Scientist: The target is sulfiredoxin from Schizosaccharomyces pombe: MTSIHTGSNNNIVELDMSELIRPIPPVLDMNKVNSMMETMTGKTPPASCGLTSEDLEAGELPPVDVLTFKKSGKPYYFAFGGCHRLRAHDEAGRKKVRCKLVNCSPNTLRLYLGASANKFLDSD

The starting antibody Fv, with its heavy (HC) and light (LC) chains each numbered sequentially, is: VH: EVQLVQSGAEVKKPGSSVKVSCKASGGDFLNLDLSWVRQAPGQGLEWMGGISVIFDEINYAQKFQGRVTITADESTSTAYMELSSLRSEDTAVYYCARLGSGKVYLPDDDHSWGQGTLVTVSS VL: NFMLTQPHSVSESPGKTVTISCTRSSGSVRFNHTYWYQQRPGSAPTTVIYRNNKRPSGVPDRFSGSIDSSSNSASLTISGLKTEDEADYYCQSSESGSDILVFGGGTKLTVL

Here is the predicted structure of the unmutated complex.
């Protein structure tokens, strides 16, 4: 897989969208979804992602930021953003999405999941 | 692929309660969004409520609010639907099912329905 | 809540194509995915279309789904009809921004 970052550090994996958990219901702007689908067909790289056009292949969107946390040896993948990118992948008929994985601490998990974090943290 | 197996048929009297179970196997119970759907004889499908297990988020159809309780037990990978104050109109087949939600994209190979549980309410 | 309206029945001959409509009373089909279920007599429903136009594994490619923003409707299309396609078909969707689900009234498909 071609890296989308300028360095050699590669926390980017392809995940099936069915592996992603989305704690927040999406609020969609269909103009953004359509624009991202146009990027995926090779028209324009997404300049708003903080990457240069040289860092991206034509038709490739920036990876979705995904927090990961292991419970009993099994990773769970939480996508708190990227709703427009995910919808564009789904509408383009893609099953996999590029994800930038960020391991999270128990404190970070509580910050993002609130009370729901208790399901992933060991009992007191 | 997740399999959903429900408890057996029940005969109940008006005014009582019924609790139907739905045991999930072959998948990760925490990743399940499960819905309860009923179908009265000769009628269509009617959504009663659902649970997103990972968040303990439970939603009920307005028609059933106050009479239905949906729960999940992670230790047994089993969801429950309890319907109280039963009437003859509650005679139906009750299904648990993996229906789509905004929180989880269902995979191509995991769109399971339970076999259904007939609940008969008669005096 | 919103409603999903389906025709009560449709019929068509084997080998032909049928389309079953599902019209949404409020909220847009563009923002709210439509799902389709098949129920043969005496059986539990099975999913034949999810998220507008996708087929679960094992569902033949003669089943297809689409949406039409101008009529605010979804459609299930079954081509090359077989007698085994005779069943009740339900659409389902959700309220925008919520986890409340609603089924359409169902359509009885008869294959003559």
């Amino acid at each position: 897989m071609t890296s989308i970052h300028t360095g050699s550090n590669n926390n980017i994996v392809e995940l099936d969208m069915s592996e992603l958990i989305r704690p927040i219901p999406p609020v969609l702007d269909m103009n953004k979804v359509n624009s991202m689908m146009e990027t995926m067909t090779g028209k324009t790289p997404p300049a708003s992602c903080g990457l240069t056009s040289e860092d991206l292949e034509a038709g490739e969107l920036p990876p979705v930021d995904v927090l990961t946390f292991k419970k009993s040896g099994k990773p769970y993948y939480f996508a708190f953003g990227g709703c427009h990118r995910l919808r564009a992948h789904d509408e383009a008929g893609r099953k996999k999405v590029r994800c930038k994985l960020v391991n999270c601490s128990p404190n970070t998990l509580r910050l993002y999941l609130g009370a729901s974090a208790n399901k992933f943290l060991d009992s007191d | 692929e997740v399999q959903l197996v429900q408890s057996g048929a029940e005969v109940k009297k008006p005014g009582s309660s019924v609790k139907v179970s739905c045991k999930a196997s072959g998948g990760d119970f925490l990743n399940l969004d499960l819905s309860w759907v009923r179908q009265a004889p000769g009628q269509g499908l009617e959504w009663m409520g659902g649970i997103s297990v990972i968040f303990d988020e439970i939603n009920y159809a307005q028609k059933f609010q106050g009479r239905v309780t949906i729960t999940a037990d992670e230790s047994t990978s089993t969801a429950y639907m309890e319907l109280s104050s039963l009437r003859s109109e509650d005679t139906a087949v009750y299904y648990c099912a993996r229906l789509g939600s905004g929180k989880v994209y269902l995979p191509d190979d995991d769109h399971s329905w339970g076999q259904g549980t007939l609940v008969t309410v008669s005096s | 809540n919103f409603m999903l309206t389906q025709p009560h029945s449709v019929s068509e001959s084997p080998g032909k194509t049928v389309t079953i409509s599902c019209t949404r009373s409020s909220g847009s089909v563009r923002f709210n995915h439509t799902y389709w279920y098949q129920q043969r007599p005496g059986s539990a429903p099975t999913t034949v279309i999810y998220r507008n136009n996708k087929r679960p594994s094992g569902v033949p490619d003669r089943f297809s789904g689409s949406i039409d923003s101008s009529s605010n409707s979804a459609s299930l299309t079954i081509s090359g009809l077989k007698t085994e396609d005779e069943a009740d078909y339900y659409c389902q969707s959700s309220e925008s921004g919520s986890d409340i689900l609603v089924f359409g009234g169902g359509t009885k498909l008869t294959v003559l």

Colleague: None of these binders has been made or tested, so every structure and binding effect is a prediction.

Scientist: Is the antibody a worse binder after HC I54D, LC F31V and LC R51K?

Colleague: Yes, it is predicted to bind far worse, so the start remains the working design. Originally, HC Ile54 rests against the target's Ile21, Phe78 and Phe120, LC Phe31 against target Met30, and LC Arg51 forms a salt bridge with target Asp90. The variant cannot be placed reliably, so its contacts are unknown. Burying a carboxylate among hydrophobic side chains is a plausible cost, but the three mutations cannot be separated.

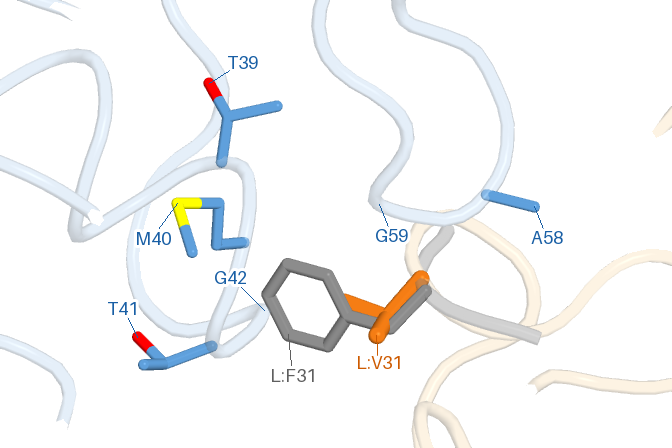
LC F31V near target Thr39, Met40 and Thr41, with the old binder laid onto the new pose, the old side chain gray, the new one orange and the target blue. Each close-up shows one of several predicted models, with close polar atoms joined by dashes; the text goes by what most predictions agree on, which may be fewer bonds.

Scientist: Give me a call on HC E57I with LC H33Y: keep, cut, or indifferent?

Colleague: Keep; predicted binding improves, and both enter the working design. LC His33, in CDR-L1, lies against target Arg87. Tyrosine preserves that contact and adds hydrogen bonds to target Arg87 and Asp90, probably because its hydroxyl reaches farther. In CDR-H2, HC Glu57 has no stable partner, and isoleucine only grazes target Pro23. The tyrosine is the more obvious explanation, though it is not isolated.

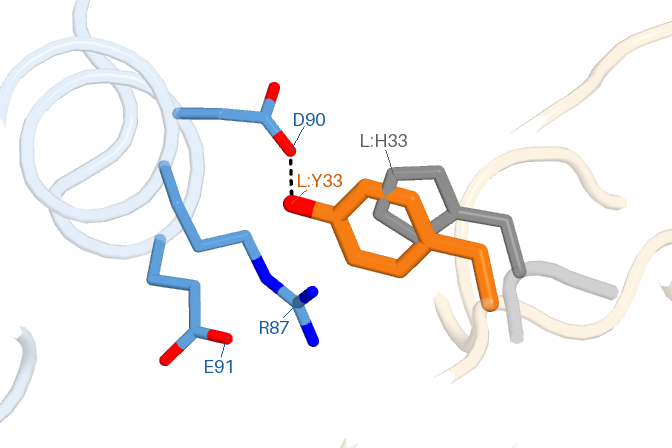
LC H33Y with target Arg87, Asp90 and Glu91.

Scientist: What happens to binding with HC I57Y and HC D108Q?

Colleague: It likely goes down, so neither stays. HC Asp108, in CDR-H3, pairs with target Lys95, while neutral glutamine finds no lasting partner. HC Tyr57 also gives up isoleucine's faint contact with target Pro23. The lost salt bridge may matter, but so may the packing that HC Ile54 loses against target Phe78.

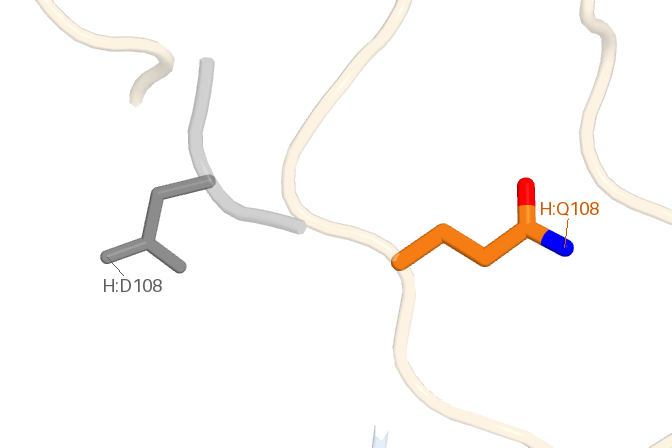
HC D108Q, with the old binder laid onto the new pose and no target residue close enough to draw.

Scientist: So if I introduce HC P107T, does binding go down?

Colleague: No, it is predicted to hold steady, and the working design keeps proline. Either residue at this CDR-H3 position sits against target Ser18, which suggests the contact does not need proline's ring.

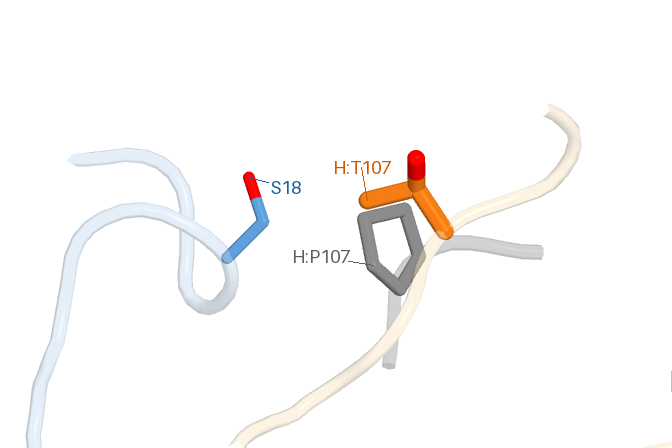
HC P107T with target Ser18.

Scientist: Is it a worse binder after HC K103Y, LC F31G and LC S98T?

Colleague: No, it is predicted to bind better, and all three carry forward. HC Lys103, in CDR-H3, runs along target Arg22, Ile24 and Pro25, with a backbone hydrogen bond to that arginine. Tyrosine settles against Pro25. An aromatic ring suits a proline surface, and removing a positive charge beside an arginine may help.

LC Phe31 contacts target Met30 and hydrogen-bonds to Arg87 through its backbone, whereas glycine only skims that area. LC Thr98 loses serine's slight touch on target Pro25. No single mutation can take the credit.

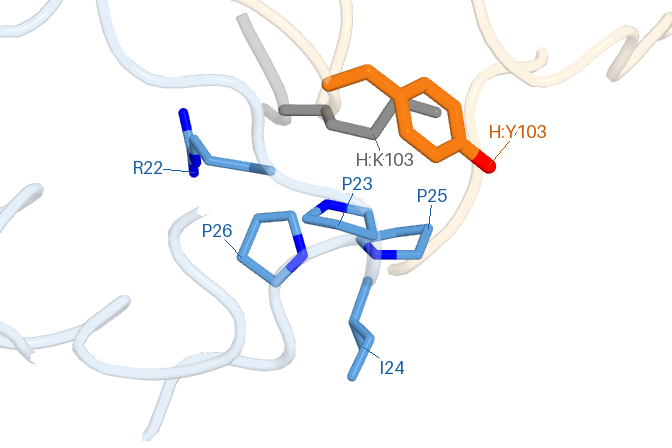
HC K103Y with the target stretch from Arg22 to Pro26.

Scientist: What is your call on LC K54R: keep, cut, or indifferent?

Colleague: Cut; predicted binding worsens. In CDR-L2, lysine and arginine both make a salt bridge with target Asp90 and a hydrogen bond to its backbone. Those contacts do not explain the drop.

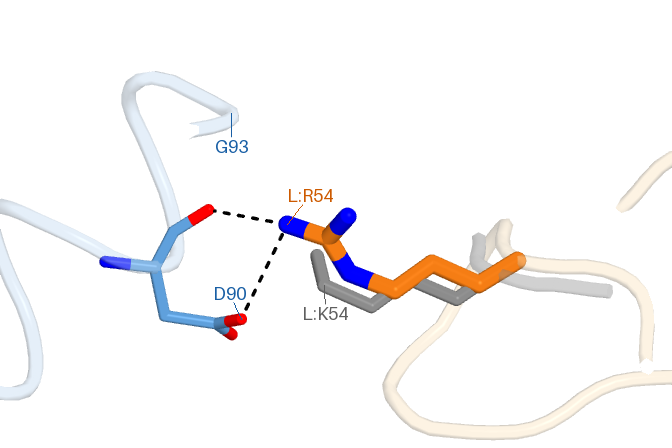
LC K54R with target Asp90 and Gly93.

Scientist: What happens in the variant with HC I54Y and HC Y105E?

Colleague: Binding likely falls a long way, and both are dropped. In the working design, HC Ile54 nestles against target Ile21 and Phe120, and HC Tyr105 against target Met17 and Arg22. The variant has no trustworthy bound structure. Tyrosine may be too bulky for the first site, and glutamate removes an aromatic surface from the second, but this round cannot apportion the loss.

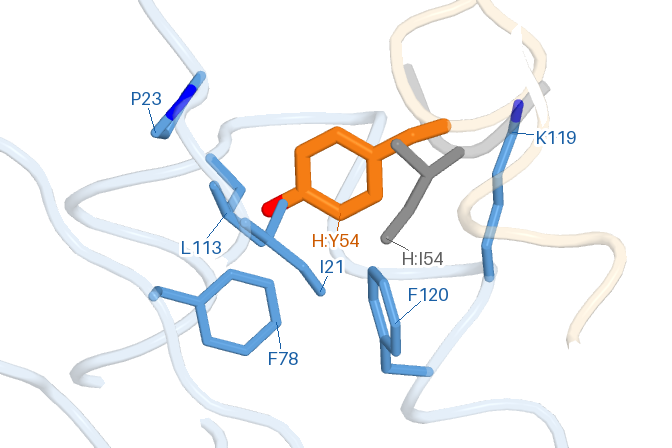
HC I54Y with target Ile21, Phe78, Leu113 and Phe120.

Scientist: If I introduce LC R30S and LC S94Y, does binding go down?

Colleague: Yes, it is expected to drop, so the working design stands. LC Arg30, in CDR-L1, lies against target Met30, hydrogen-bonds to Asn34 and pairs with Glu91, though it sits near the like charge of Arg87. Serine retains only the backbone hydrogen bond to Arg87. LC Ser94 has no stable target contact, and tyrosine there just brushes the same arginine. Either the lost contacts or the added bulk could be responsible.

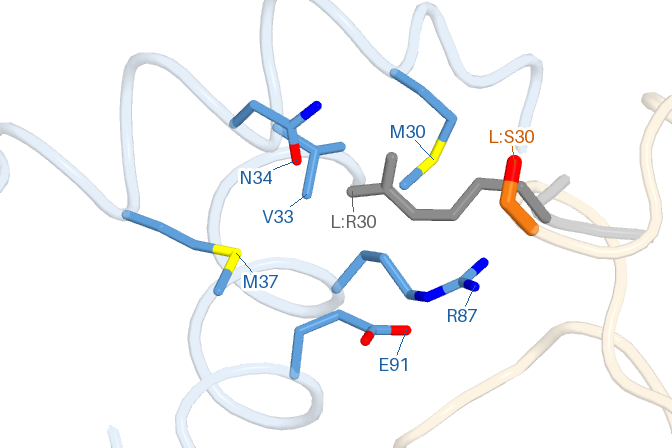
LC R30S with target Met30, Asn34, Arg87 and Glu91.

Scientist: Is it worse than the working design after HC Y105F and LC R30G?

Colleague: No, predicted binding is about the same, and neither is adopted. HC Phe105 keeps tyrosine's contacts with target Met17 and Arg22 and adds Leu86 and Asp90. LC Gly30, like serine, keeps only the backbone bond to target Arg87. Either the arginine side chain is worth less than its contacts suggest, or the phenylalanine offsets its loss.

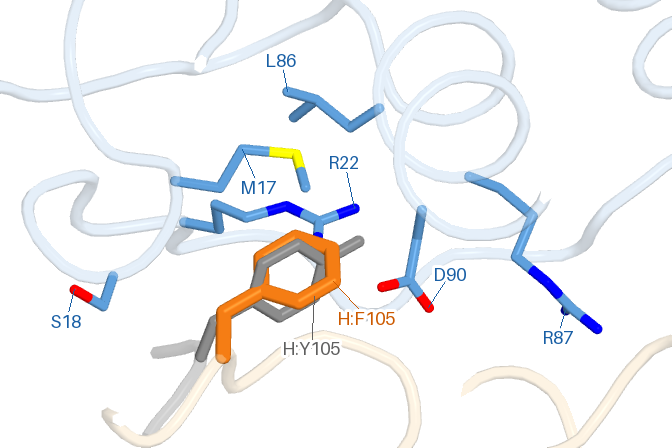
HC Y105F with target Met17, Arg22, Leu86 and Asp90.

Scientist: Keep, cut, or indifferent on HC Y103D?

Colleague: Indifferent; computed binding is flat, and tyrosine stays. Aspartate trades the ring's contact with target Pro25 for a salt bridge to Arg22 and contact with Pro26. This stretch of the target seems to accept either an aromatic or an acidic partner.

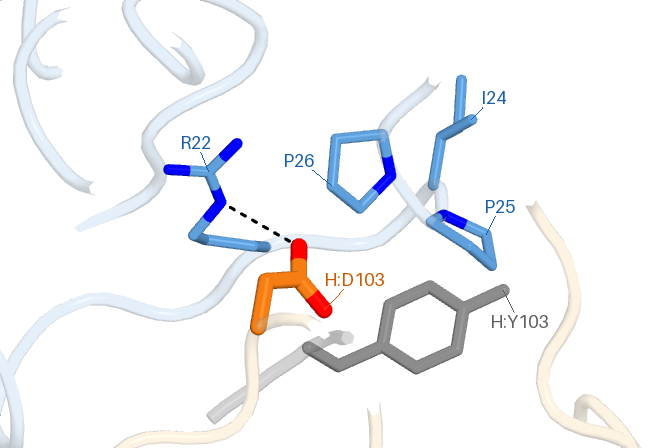
HC Y103D with target Arg22, Ile24, Pro25 and Pro26, the old binder laid onto the new pose.

Scientist: What happens to binding in the HC S52L variant?

Colleague: It likely goes up by a large margin, and leucine joins the working design. HC Ser52, in CDR-H2, makes no consistent contact, while leucine reaches target Ile21. That plausibly extends the hydrophobic patch formed by HC Ile54 and Phe55. The neighbours adjust too: HC Leu30, Asn31 and Ile54 all gain contact with target Tyr76, while HC Phe55 leaves target Ile21 and loses its backbone bond to Ser116. The gain belongs to this mutation, though it may partly act through that resettling.

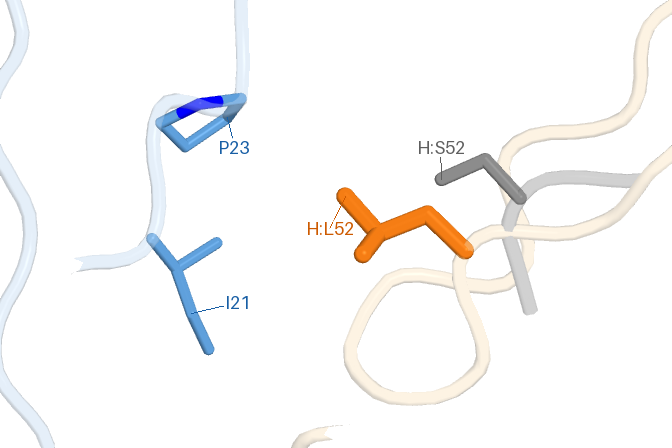
HC S52L with target Ile21 and Pro23.

Scientist: So if I add HC N31R and LC G31S, does binding go down?

Colleague: No, it holds steady in the prediction, and neither is retained. HC Asn31, in CDR-H1, touches target Tyr76. Arginine also reaches target Glu19 and Ile21 and hydrogen-bonds to the backbone of Ser18. LC Ser31 keeps glycine's backbone bond to target Arg87 and adds contact with Met30. The extra contacts may be offset by the cost of ordering a flexible arginine, or by the lost bridge between HC Asp108 and target Lys95.

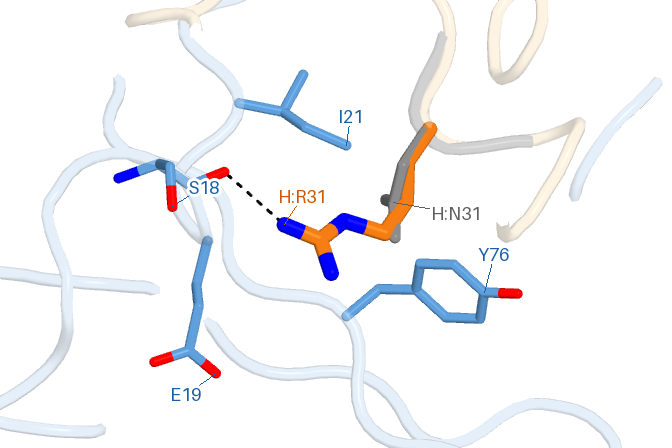
HC N31R with target Ser18, Glu19, Ile21 and Tyr76.

Scientist: Is it a worse binder after HC I54Y alone?

Colleague: Yes, it is predicted to bind far worse, so isoleucine stays. HC Ile54 fits among target Ile21, Tyr76, Phe78 and Phe120, while tyrosine holds only Ile21 and Phe120. HC Leu52 also loses target Ile21, and HC Leu30 and Phe55 lose target Phe120. I infer that the larger, polar-tipped ring fits poorly and displaces its neighbours. That could also account for the earlier pairing with HC Y105E, without showing that the glutamate is harmless.

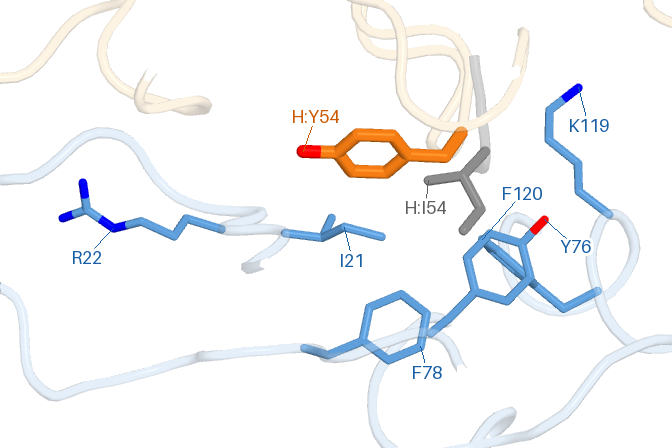
HC I54Y with target Ile21, Tyr76, Phe78 and Phe120.

Scientist: Give me a call on HC Y105F with LC R30G, now that HC Leu52 is present.

Colleague: Indifferent; modelled binding is flat again, and the working design is unchanged. HC Phe105 covers target Met17, Leu86 and Asp90 as tyrosine does, and adds Arg22. LC Gly30 sheds the side-chain contacts with target Met30, Asn34 and Glu91 but keeps the backbone bond to Arg87. Relief from repulsion by Arg87 may cover some of that loss, and the tyrosine hydroxyl looks dispensable in this pairing.

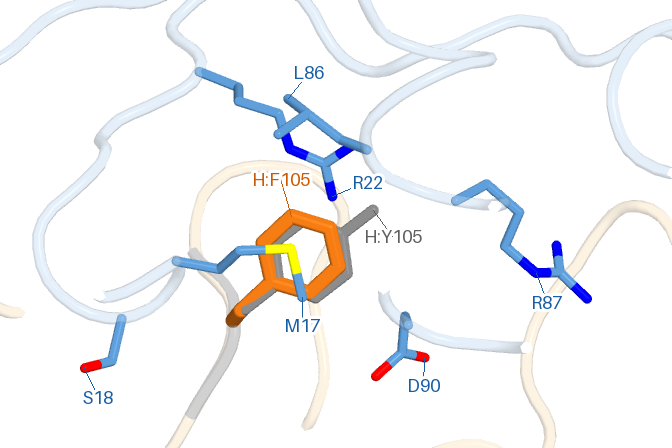
HC Y105F with target Met17, Ser18, Arg22, Leu86 and Asp90.

Scientist: What does HC D56E do to binding?

Colleague: It likely stays put, so aspartate remains. Both acids at this CDR-H2 position lie against target Lys119 and form a salt bridge with it. The flexible lysine probably accommodates the extra methylene.

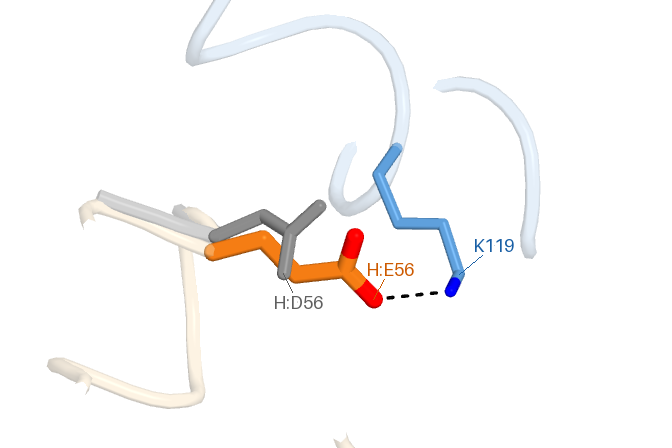
HC D56E with target Lys119.

Scientist: If I introduce LC D99L, does binding drop?

Colleague: No, it is expected to hold level, and the mutation is left out. LC Asp99, in CDR-L3, hardly reaches target Pro25, while leucine makes fuller contact. That added nonpolar surface is apparently too little to matter.

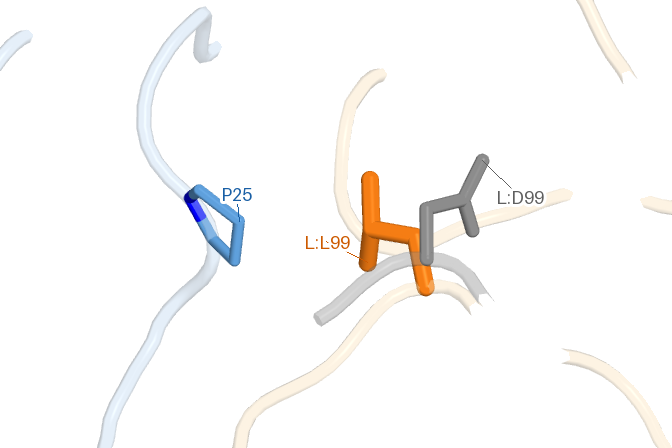
LC D99L with target Pro25.

Scientist: Is it a worse binder with HC G102P, LC R30G and LC K54R together?

Colleague: No, it is predicted to bind about the same, and none carries forward. HC Gly102, in CDR-H3, grazes target Arg22 and Pro26, whereas proline rests on Pro25 and makes a backbone hydrogen bond to Arg22. LC Gly30 again keeps just its backbone bond to target Arg87, and LC Arg54 holds target Asp90 as lysine does. Since LC K54R alone is unfavorable in an earlier design, something here may compensate, but the round does not show what.

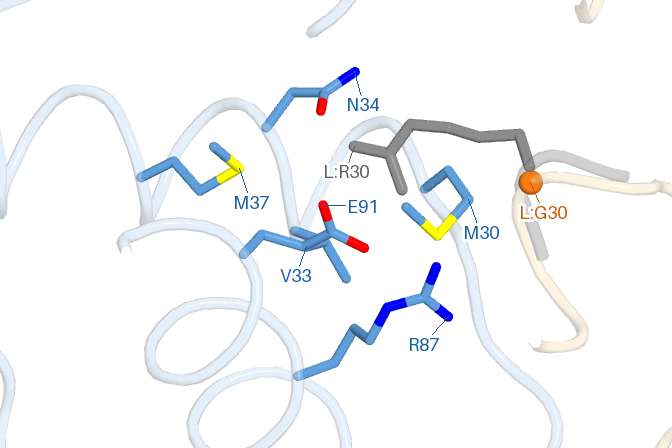
LC R30G with target Met30, Asn34, Arg87 and Glu91.

Scientist: And HC Y105G: keep, cut, or indifferent?

Colleague: Cut; predicted binding worsens. The tyrosine lies across target Met17, Leu86 and Asp90, while glycine makes only glancing contact from Met17 to Leu20. Farther away, HC Leu52 loses target Ile21, and HC Leu30 and Asn31 lose target Tyr76. Given the phenylalanine variants, the ring probably both covers this surface and helps seat the heavy chain.

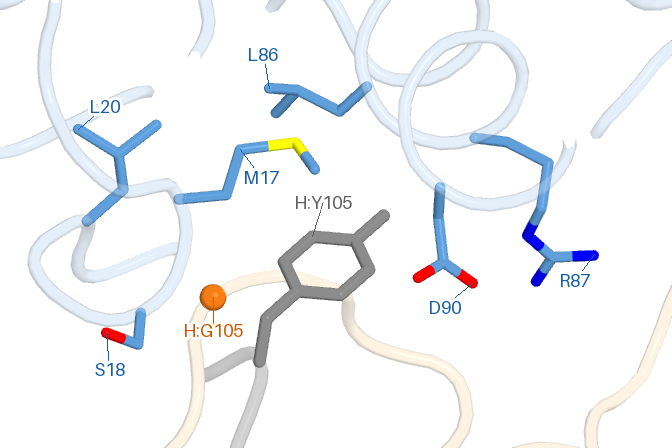
HC Y105G with target Met17, Ser18, Leu20, Leu86 and Asp90.

Scientist: Which design comes out best overall?

Colleague: The one from the HC S52L round, which is predicted to bind far better than the start and has a confidently modelled interface. It carries HC S52L, E57I and K103Y with LC F31G, H33Y and S98T: VH: EVQLVQSGAEVKKPGSSVKVSCKASGGDFLNLDLSWVRQAPGQGLEWMGGILVIFDIINYAQKFQGRVTITADESTSTAYMELSSLRSEDTAVYYCARLGSGYVYLPDDDHSWGQGTLVTVSS VL: NFMLTQPHSVSESPGKTVTISCTRSSGSVRGNYTYWYQQRPGSAPTTVIYRNNKRPSGVPDRFSGSIDSSSNSASLTISGLKTEDEADYYCQSSESGTDILVFGGGTKLTVL

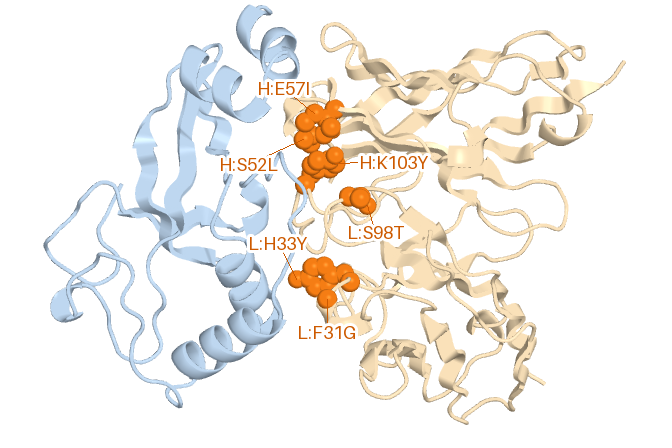
The whole final complex, with the target pale blue, the binder pale orange and the side chains that differ from the start as orange spheres.

Scientist: So what does this target want from a binder?

Colleague: The predictions chiefly favor a well-fitted hydrophobic CDR-H2: HC Leu52 on target Ile21, HC Ile54 among target Ile21, Tyr76, Phe78 and Phe120, and HC Phe55 alongside. In CDR-H3, they favor an aromatic ring at HC 105 and accept tyrosine or aspartate at HC 103.

Around target Arg87 and Asp90, the favored design uses polar partners, namely LC Tyr33, Arg51 and Lys54. Its acids HC Asp28, Asp56 and Asp108 meet target Lys74, Lys119 and Lys95 respectively, though glutamate serves equally at HC 56 and the Lys95 bridge often disappears without a net predicted cost.

The predictions argue against tyrosine at HC 54, glycine at HC 105 and arginine on its own at LC 54. Acids at HC 54 or 105 are suspect too, though seen only alongside other mutations. Extra contacts at HC 31 or LC 99 bring no predicted gain in these variants, so the fit around target Ile21 deserves attention first.